The target is a DUF2442 domain-containing protein.

Target sequence: MTPRVKAILPTLPSSLTIDWADGRRSTANLTGWIATGGELLAPLRSAGIWETAKVTDYGASVEWEGDDLAIDSYHLYQIAEDQRDFDVDDLRKWQEDIGLSNNEAADFLGVTLRTWNNYRAGTPVSHAVKMLLRASQRDPLLLHAHFRPRRPGRPRHAA

Starting minibinder sequence: MSEEEKKRIEREKIEKRLRELFEILEKWIKKLKNSPGQSDMYKYYITVTIRKIKFAIEALEEL

In silico complex, binder last:
């Protein structure tokens, strides 16, 4: 189901606070979207235009004053989710869903076992590790290409 | 204003928006046909427009 926007509050720089129809609240910084949109999205760099943001199409989009200045609710949701912190509960679920041991998870992410254990204990993941975790959730080919099972000596959980 | 009159006005507003969205959908389909080098972008905008139509239909159902 495509997420439906209930309300938004534009803030600077280039950010939105989003109330979703299901009661959740998110934030999204849209600087990257605007920059990659080139001349088409350049007017959104103006604070005056940014502040005109409103929910349109019964929650399917957010629009600004101007020609074709809009982002759909699905795109907005994906940016907000990608930017959300990857916390300990997210790590545990990620590890359990795939069935990786701690050594295998560290190997896949390219970090030491000590660093992985620190993440499991609550140390915030690095930016690069967060991006890799998010990408691996969206693209199973990353695991197909890079997962290396460890030798027997400790049972590995199935998914 | 009566509840029935409010619902009639809102229905007319949604129906007008649906007609606009179908025109927008036709625009993106035409652009897709004429610009094969940009096909992924136009397919994306077609998908977005279809979602807007779906949400407008859902708004009609809630009246």
């Amino acid at each position: 189901m495509t997420p439906r926007v209930k309300a938004i509050l534009p803030t600077l720089p280039s950010s939105l606070t989003i109330d979703w129809a299901d009661g959740r609240r998110s934030t999204a910084n849209l600087t990257g979207w605007i920059a990659t949109g080139g001349e088409l999205l350049a007017p959104l760099r103006s604070a005056g235009i940014w502040e005109t943001a409103k929910v349109t199409d019964y929650g399917a989009s957010v629009e600004w004053e101007g020609d074709d200045l809009a982002i759909d609710s699905y795109h907005l949701y994906q940016i907000a989710e990608d930017q959300r912190d990857f916390d300990v509960d997210d790590l545990r679920k990620w590890q359990e869903d795939i069935g990786l041991s701690n050594n295998e998870a560290a190997d896949f992410l390219g970090v030491t076992l000590r660093t992985w254990n620190n993440y499991r204990a609550g140390t915030p993941v690095s930016h690069a590790v967060k991006m890799l975790l998010r990408a691996s959730q969206r693209d199973p080919l990353l695991l197909h290409a890079h997962f290396r099972p460890r030798r027997p000596g400790r049972p590995r959980h199935a998914a | 204003m009566s509840e029935e009159e409010k619902k009639r006005i809102e229905r007319e507003k949604i129906e007008k928006r649906l007609r606009e969205l179908f025109e927008i959908l036709e625009k993106w389909i035409k652009k897709l046909k004429n610009s094969p080098g940009q096909s992924d972008m136009y397919k994306y905008y077609i998908t977005v427009t279809i979602r807007k139509i779906k949400f407008a239909i859902e708004a009609l159902e809630e009246l």

All structures and binding outcomes described here are computed predictions, and none comes from an experiment.

## Candidate 1: R17→Q + F55→W

With R17→Q + F55→W, predicted binding is reduced, so the starting design remains the reference. The binder's R17, on helix 1, forms a salt bridge with target D57, while F55, on helix 2, lies against target T2, P3, R4, Y58, G59 and A60. The candidate cannot be placed reliably. Glutamine gives up the charge and tryptophan may be too bulky, so either could be responsible.

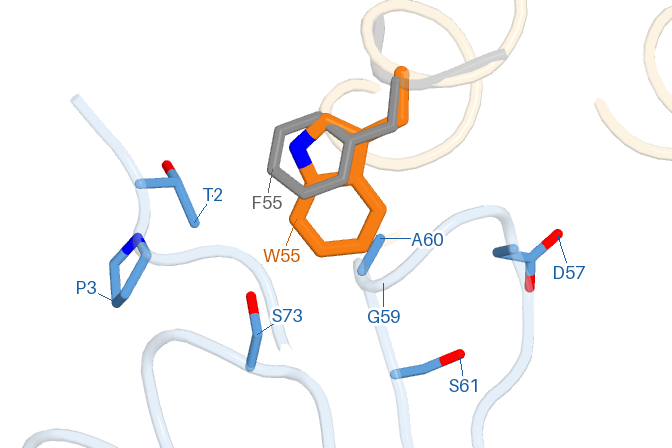
F55→W overlaid on the reference pose, with the old side chain gray, the new one orange and target residues, including T2, P3 and A60, blue. Throughout, dashed lines are the polar contacts of just the one model drawn; the text follows the consensus of the predictions, so the two can differ.

## Candidate 2: K27→G + E58→K

K27→G + E58→K is expected to help, and the pair enters the reference. Binder position 27, on helix 1, makes no lasting contact as either residue. On helix 2, E58 loses its salt bridge to target R4, and the lysine rests against that arginine despite their like charges. The contacts do not explain this gain.

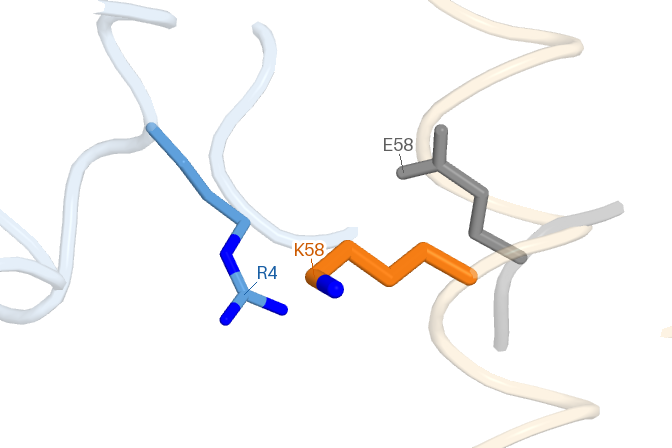
E58→K beside target R4.

## Candidate 3: E10→D + R17→K + Y44→F + A59→R

E10→D + R17→K + Y44→F + A59→R is predicted to be very damaging and is dropped. In the reference, binder E10 grazes target Y58, R17 pairs with target D57, Y44 hydrogen-bonds to target D72, and A59 sits against target Y58. No convincing pose emerges after the edits. Phenylalanine lacks the tyrosine hydroxyl, and arginine may not fit where alanine did, but the effects cannot be separated.

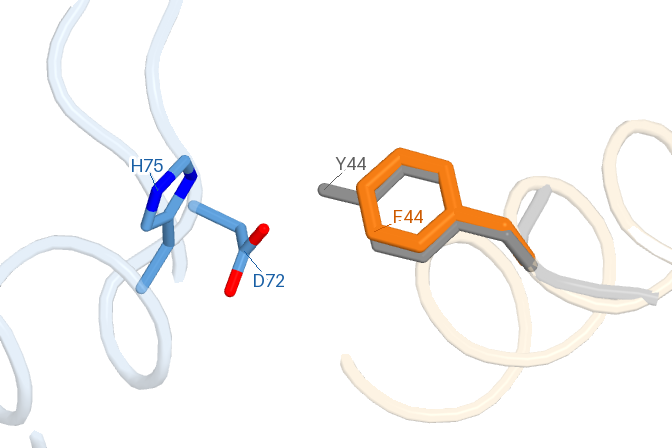
Y44→F overlaid on the reference pose, near target D72 and H75.

## Candidate 4: I14→L

I14→L sharply reduces predicted binding, and the reference stands. The binder's I14, on helix 1, leans on the ring of target Y58, whereas the leucine variant has no well-defined placement. The two side chains are equal in size but branch differently, which suggests that shape matters here as well as hydrophobicity.

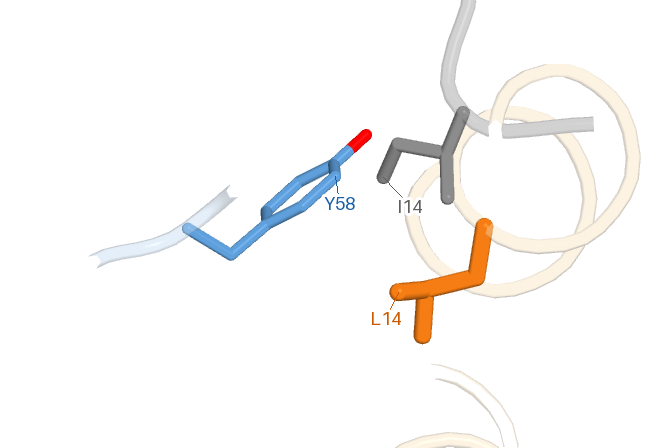
I14→L next to target Y58.

## Candidate 5: R17→K + K58→R + A59→I + E62→D

R17→K + K58→R + A59→I + E62→D is expected to hurt badly, and none of it is kept. Beforehand, binder R17 and E62 form salt bridges with target D57 and R4 respectively, K58 lies against target R4, and A59 touches target Y58. Afterwards the pose is uncertain. Every charge is preserved, so altered reach or added bulk is a likelier cause.

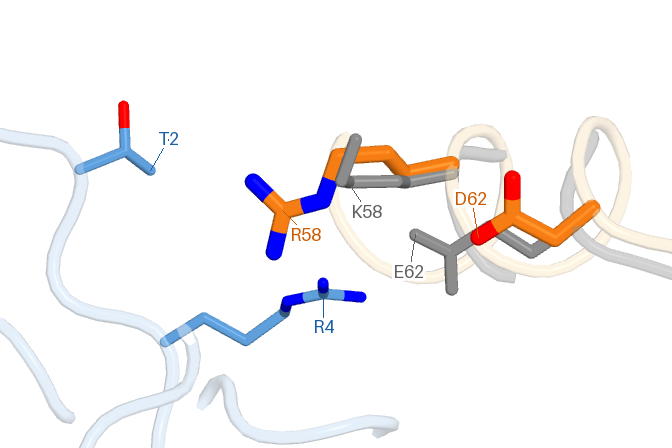
K58→R + E62→D overlaid on the reference pose, with target T2 and R4.

## Candidate 6: Y44→L + F55→Q

Predicted binding is greatly reduced by Y44→L + F55→Q, which is discarded. Leucine cannot reproduce the hydrogen bond from binder Y44 to target D72, and glutamine brings a polar amide to the patch that F55 covers around target Y58 and A60. Either could explain why this candidate finds no dependable pose.

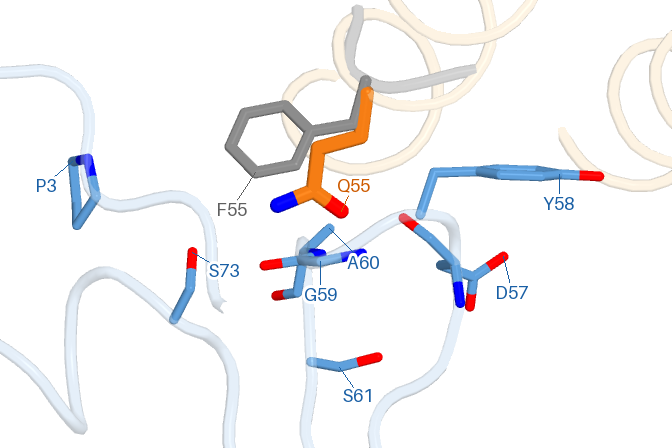
F55→Q overlaid on the reference pose, among target residues including P3, Y58 and A60.

## Candidate 7: K58→E + A59→V

K58→E + A59→V is predicted to be severely damaging, leaving the reference as it is. The glutamate could in principle recover its salt bridge with target R4, while valine adds bulk where binder A59 meets target Y58. Crowding is possible, but the modelled placement is too uncertain to show it.

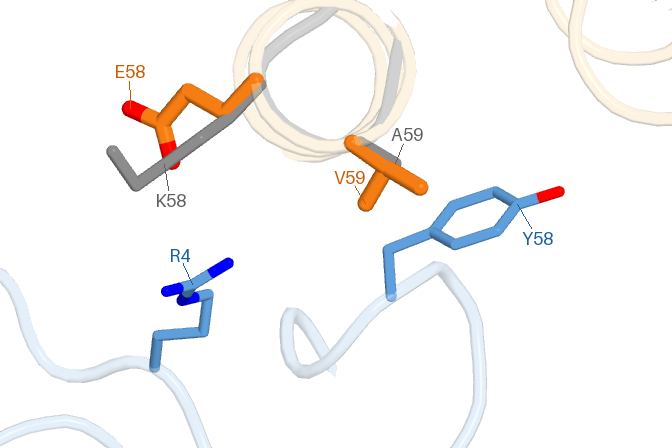
K58→E + A59→V overlaid on the reference pose, with target R4 and Y58.

## Candidate 8: F55→V

F55→V leaves predicted binding essentially unchanged and is not adopted. Valine still reaches target T2, R4, Y58 and A60, giving up P3 and G59. Target Y58 also loses its contact with binder A56 and gains one with binder R17. A compact hydrophobic side chain apparently serves about as well as the aromatic ring.

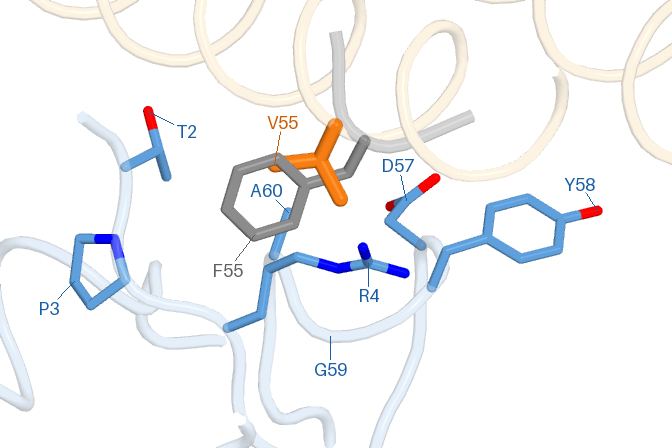
F55→V among target residues including T2, R4, Y58 and A60.

## Candidate 9: R51→T + K54→I + F55→V + K58→E

Predicted binding is improved by R51→T + K54→I + F55→V + K58→E, and this becomes the reference. All the edits lie on helix 2. Binder R51 had a salt bridge with target D72 and touched Y74; the shorter threonine fits against target A60 and D72. I54 only brushes target T2, where lysine made no steady contact, and V55 covers most of the phenylalanine's patch. E58 replaces a like-charge pairing with a salt bridge to target R4, touches M1 and hydrogen-bonds to both the side chain and backbone of T2.

Elsewhere, binder W28 meets target D68 and binder M41 meets target L40. Binder Y44 exchanges its hydrogen bond to target D72 for contact with W33, and binder A56 leaves target Y58. Smaller residues at 51 and 55 may let the helix settle differently, though no single edit can take the credit.

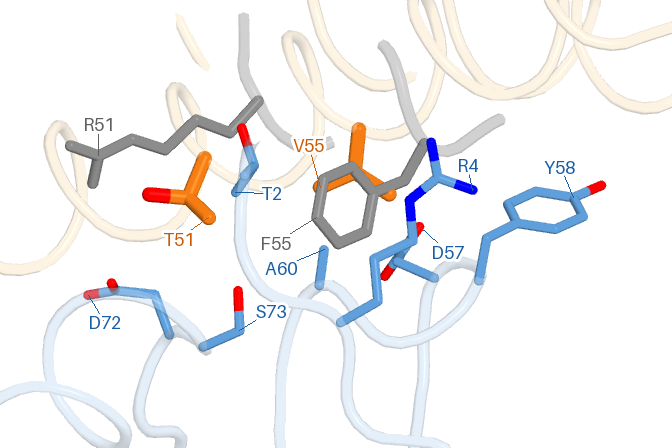
F55→V + R51→T, with target residues including Y58, A60 and D72.

## Candidate 10: A59→V

A59→V is predicted to be advantageous and is carried forward. The binder's alanine now only skims target R4, whereas valine reaches target Y58, plausibly filling a gap beside the ring. Candidate 7 also had E58 and V59 but fared very poorly, so the benefit seems to depend on the intervening edits at 51, 54 and 55. Perhaps removing the phenylalanine one turn away makes room.

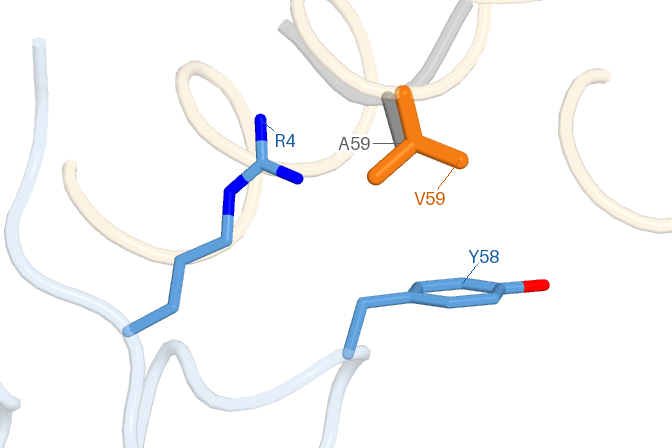
A59→V with target R4 and Y58.

## Candidate 11: K13→R + E58→G

K13→R + E58→G is expected to hurt and is left behind. Binder position 13, on helix 1, grazes target Y58 either way. Glycine at 58 loses the hydrogen bonds to target T2 and the salt bridge to R4, and may also loosen the helix, making it the likelier cause.

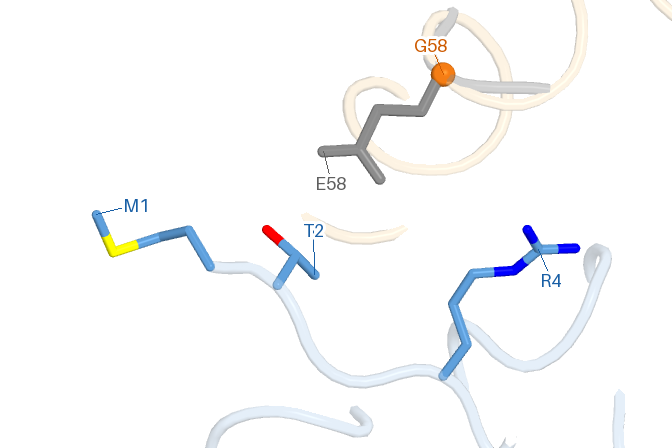
E58→G beside target M1, T2 and R4.

## Candidate 12: Y44→H + Y45→L

Y44→H + Y45→L improves predicted binding, giving a new reference. On helix 2, binder Y44 at this stage hydrogen-bonds to the backbone of target A70 and touches H75. Histidine keeps that bond and lies against target W33. Leucine at 45 retains contact with target D68, but loses the tyrosine's hydrogen bond to that backbone and its contact with L40. Binder V48 now meets target A70 and I71, and binder T51 picks up target A60, suggesting that the smaller pair allows a closer fit.

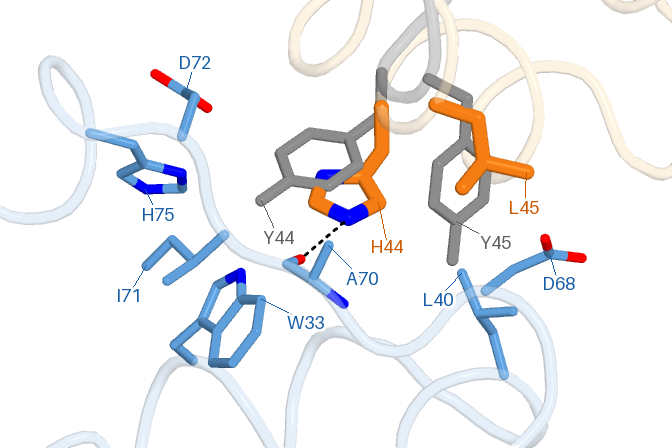
Y44→H + Y45→L, with target residues including W33, D68 and A70.

## Candidate 13: R17→K + T47→A + V55→T + E58→D

For R17→K + T47→A + V55→T + E58→D, predicted binding is reduced, and the reference holds. Binder K17 preserves the salt bridge to target D57, and position 47 stays at the fringe of target D72. The more polar T55 loses target T2, while D58 scarcely reaches target M1, T2 and R4. Aspartate seems too short to make the glutamate's bonds, although that edit is not isolated.

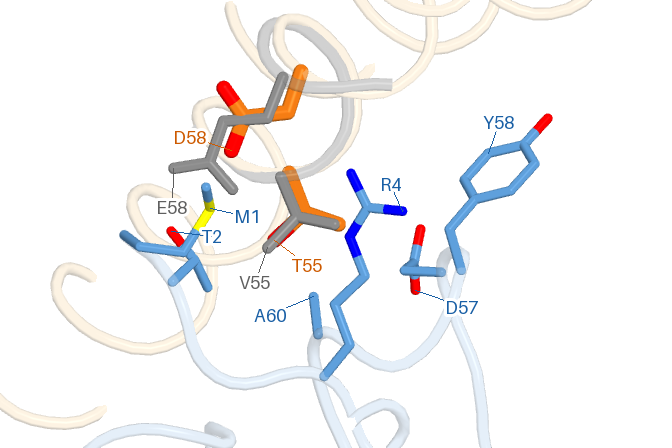
V55→T + E58→D, with target residues including T2, R4 and Y58.

## Candidate 14: G27→K

G27→K is predicted to be tolerated, with little change, and the reference keeps glycine. Neither residue holds a contact with the target. This binder position appears to matter little in the present background, which leaves the gain in candidate 2 unexplained.

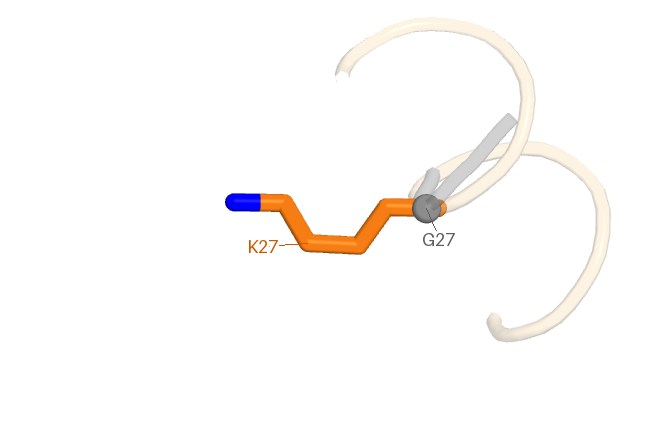
G27→K, with no target residue near enough to draw.

## Candidate 15: R8→E + I14→V + S35→N + M41→I

Predicted binding is about unchanged with R8→E + I14→V + S35→N + M41→I, and the edits are not retained. Binder positions 8, on helix 1, and 35, in the loop, stay clear of the target. V14 maintains contact with target Y58, as I41 does with target L40. Valine shares isoleucine's β-branch, which may be why it is accepted at 14 when leucine, in an earlier background, was not.

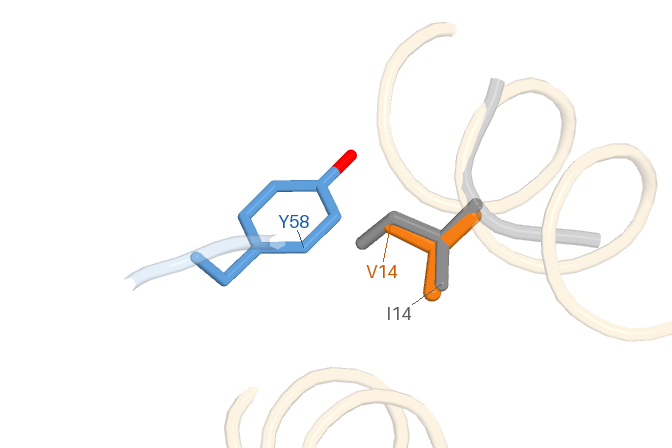
I14→V next to target Y58.

## Candidate 16: E10→A + I14→L + L21→A + K52→D

E10→A + I14→L + L21→A + K52→D is predicted to be highly damaging and is rejected. In the reference, binder K52 touches target A60 and forms salt bridges with D57 and E63, acids that should repel an aspartate. The binder takes a different pose, with D52 against target M1 and hydrogen-bonded to T2. Target Y58 loses both the hydrogen bond from binder E10 and the packing from I14. Binder L14 merely grazes target M1, and position 21 drifts from the edge of target D57 to that of R4. Charge reversal is a plausible cause, but I14→L was already very costly alone.

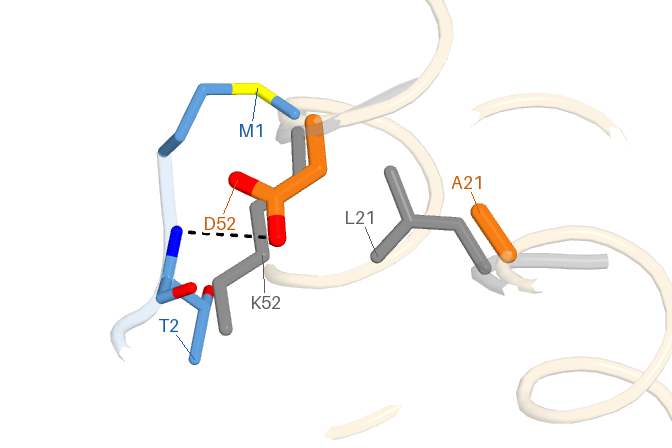
K52→D + L21→A, with the old binder overlaid on the new pose near target M1 and T2.

## Candidate 17: H44→S + T47→V + K52→R + E58→T

H44→S + T47→V + K52→R + E58→T is expected to hurt, so the reference stays. Binder R52 keeps the lysine's salt bridges and adds hydrogen bonds to target T56 and S61, while position 47 remains marginal to target D72. However, S44 loses target W33 and A70, and T58 gives up the glutamate's network for a faint contact with target R4. Those losses probably outweigh anything arginine adds.

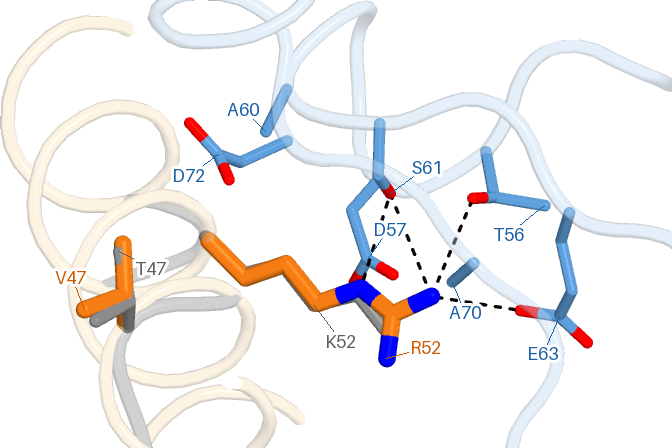
K52→R + T47→V, with target residues including D57, S61, E63 and D72.

## The resulting design

Candidate 12 is the best overall, with a confidently modelled interface and predicted binding greatly improved over the start. It carries K27→G + Y44→H + Y45→L + R51→T + K54→I + F55→V + A59→V.

Final sequence: MSEEEKKRIEREKIEKRLRELFEILEGWIKKLKNSPGQSDMYKHLITVTITKIIVAIEVLEEL

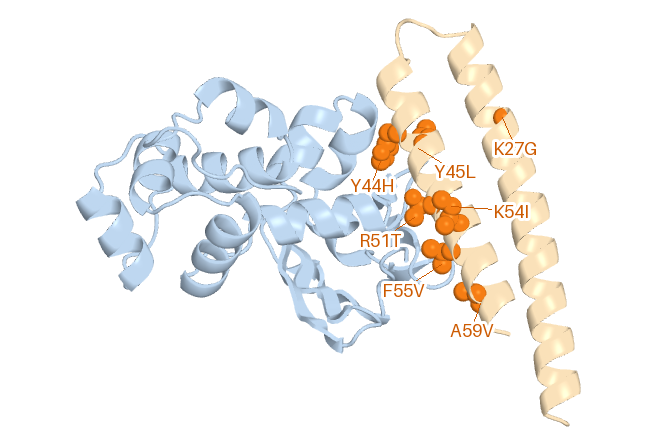
The whole final complex, with the target pale blue, the binder pale orange and side chains that differ from the start as orange spheres.

## What this target wants from a binder

The predictions favor compact side chains along binder helix 2: L45 against target D68, V48 against A70 and I71, T51 against A60 and D72, and V55 and V59 around Y58. Binder H44 combines packing on target W33 with a hydrogen bond to the A70 backbone, and methionine or isoleucine at 41 covers target L40.

Long charged side chains flank this surface. The favored binder has glutamate at 58 for target T2 and R4, another at 62 for R4, and positive residues at 17 and 52 for target D57, with 52 also reaching E63. From helix 1, E10 and a β-branched residue at 14 engage target Y58.

The predictions argue against leucine at binder position 14 and, less directly because the edits came in groups, against an acid at 52, shortened side chains at 58, serine at 44, and tryptophan or polar residues at 55. Extra bulk at 59 is favored only as valine, and only with the smaller neighbors on helix 2 in place.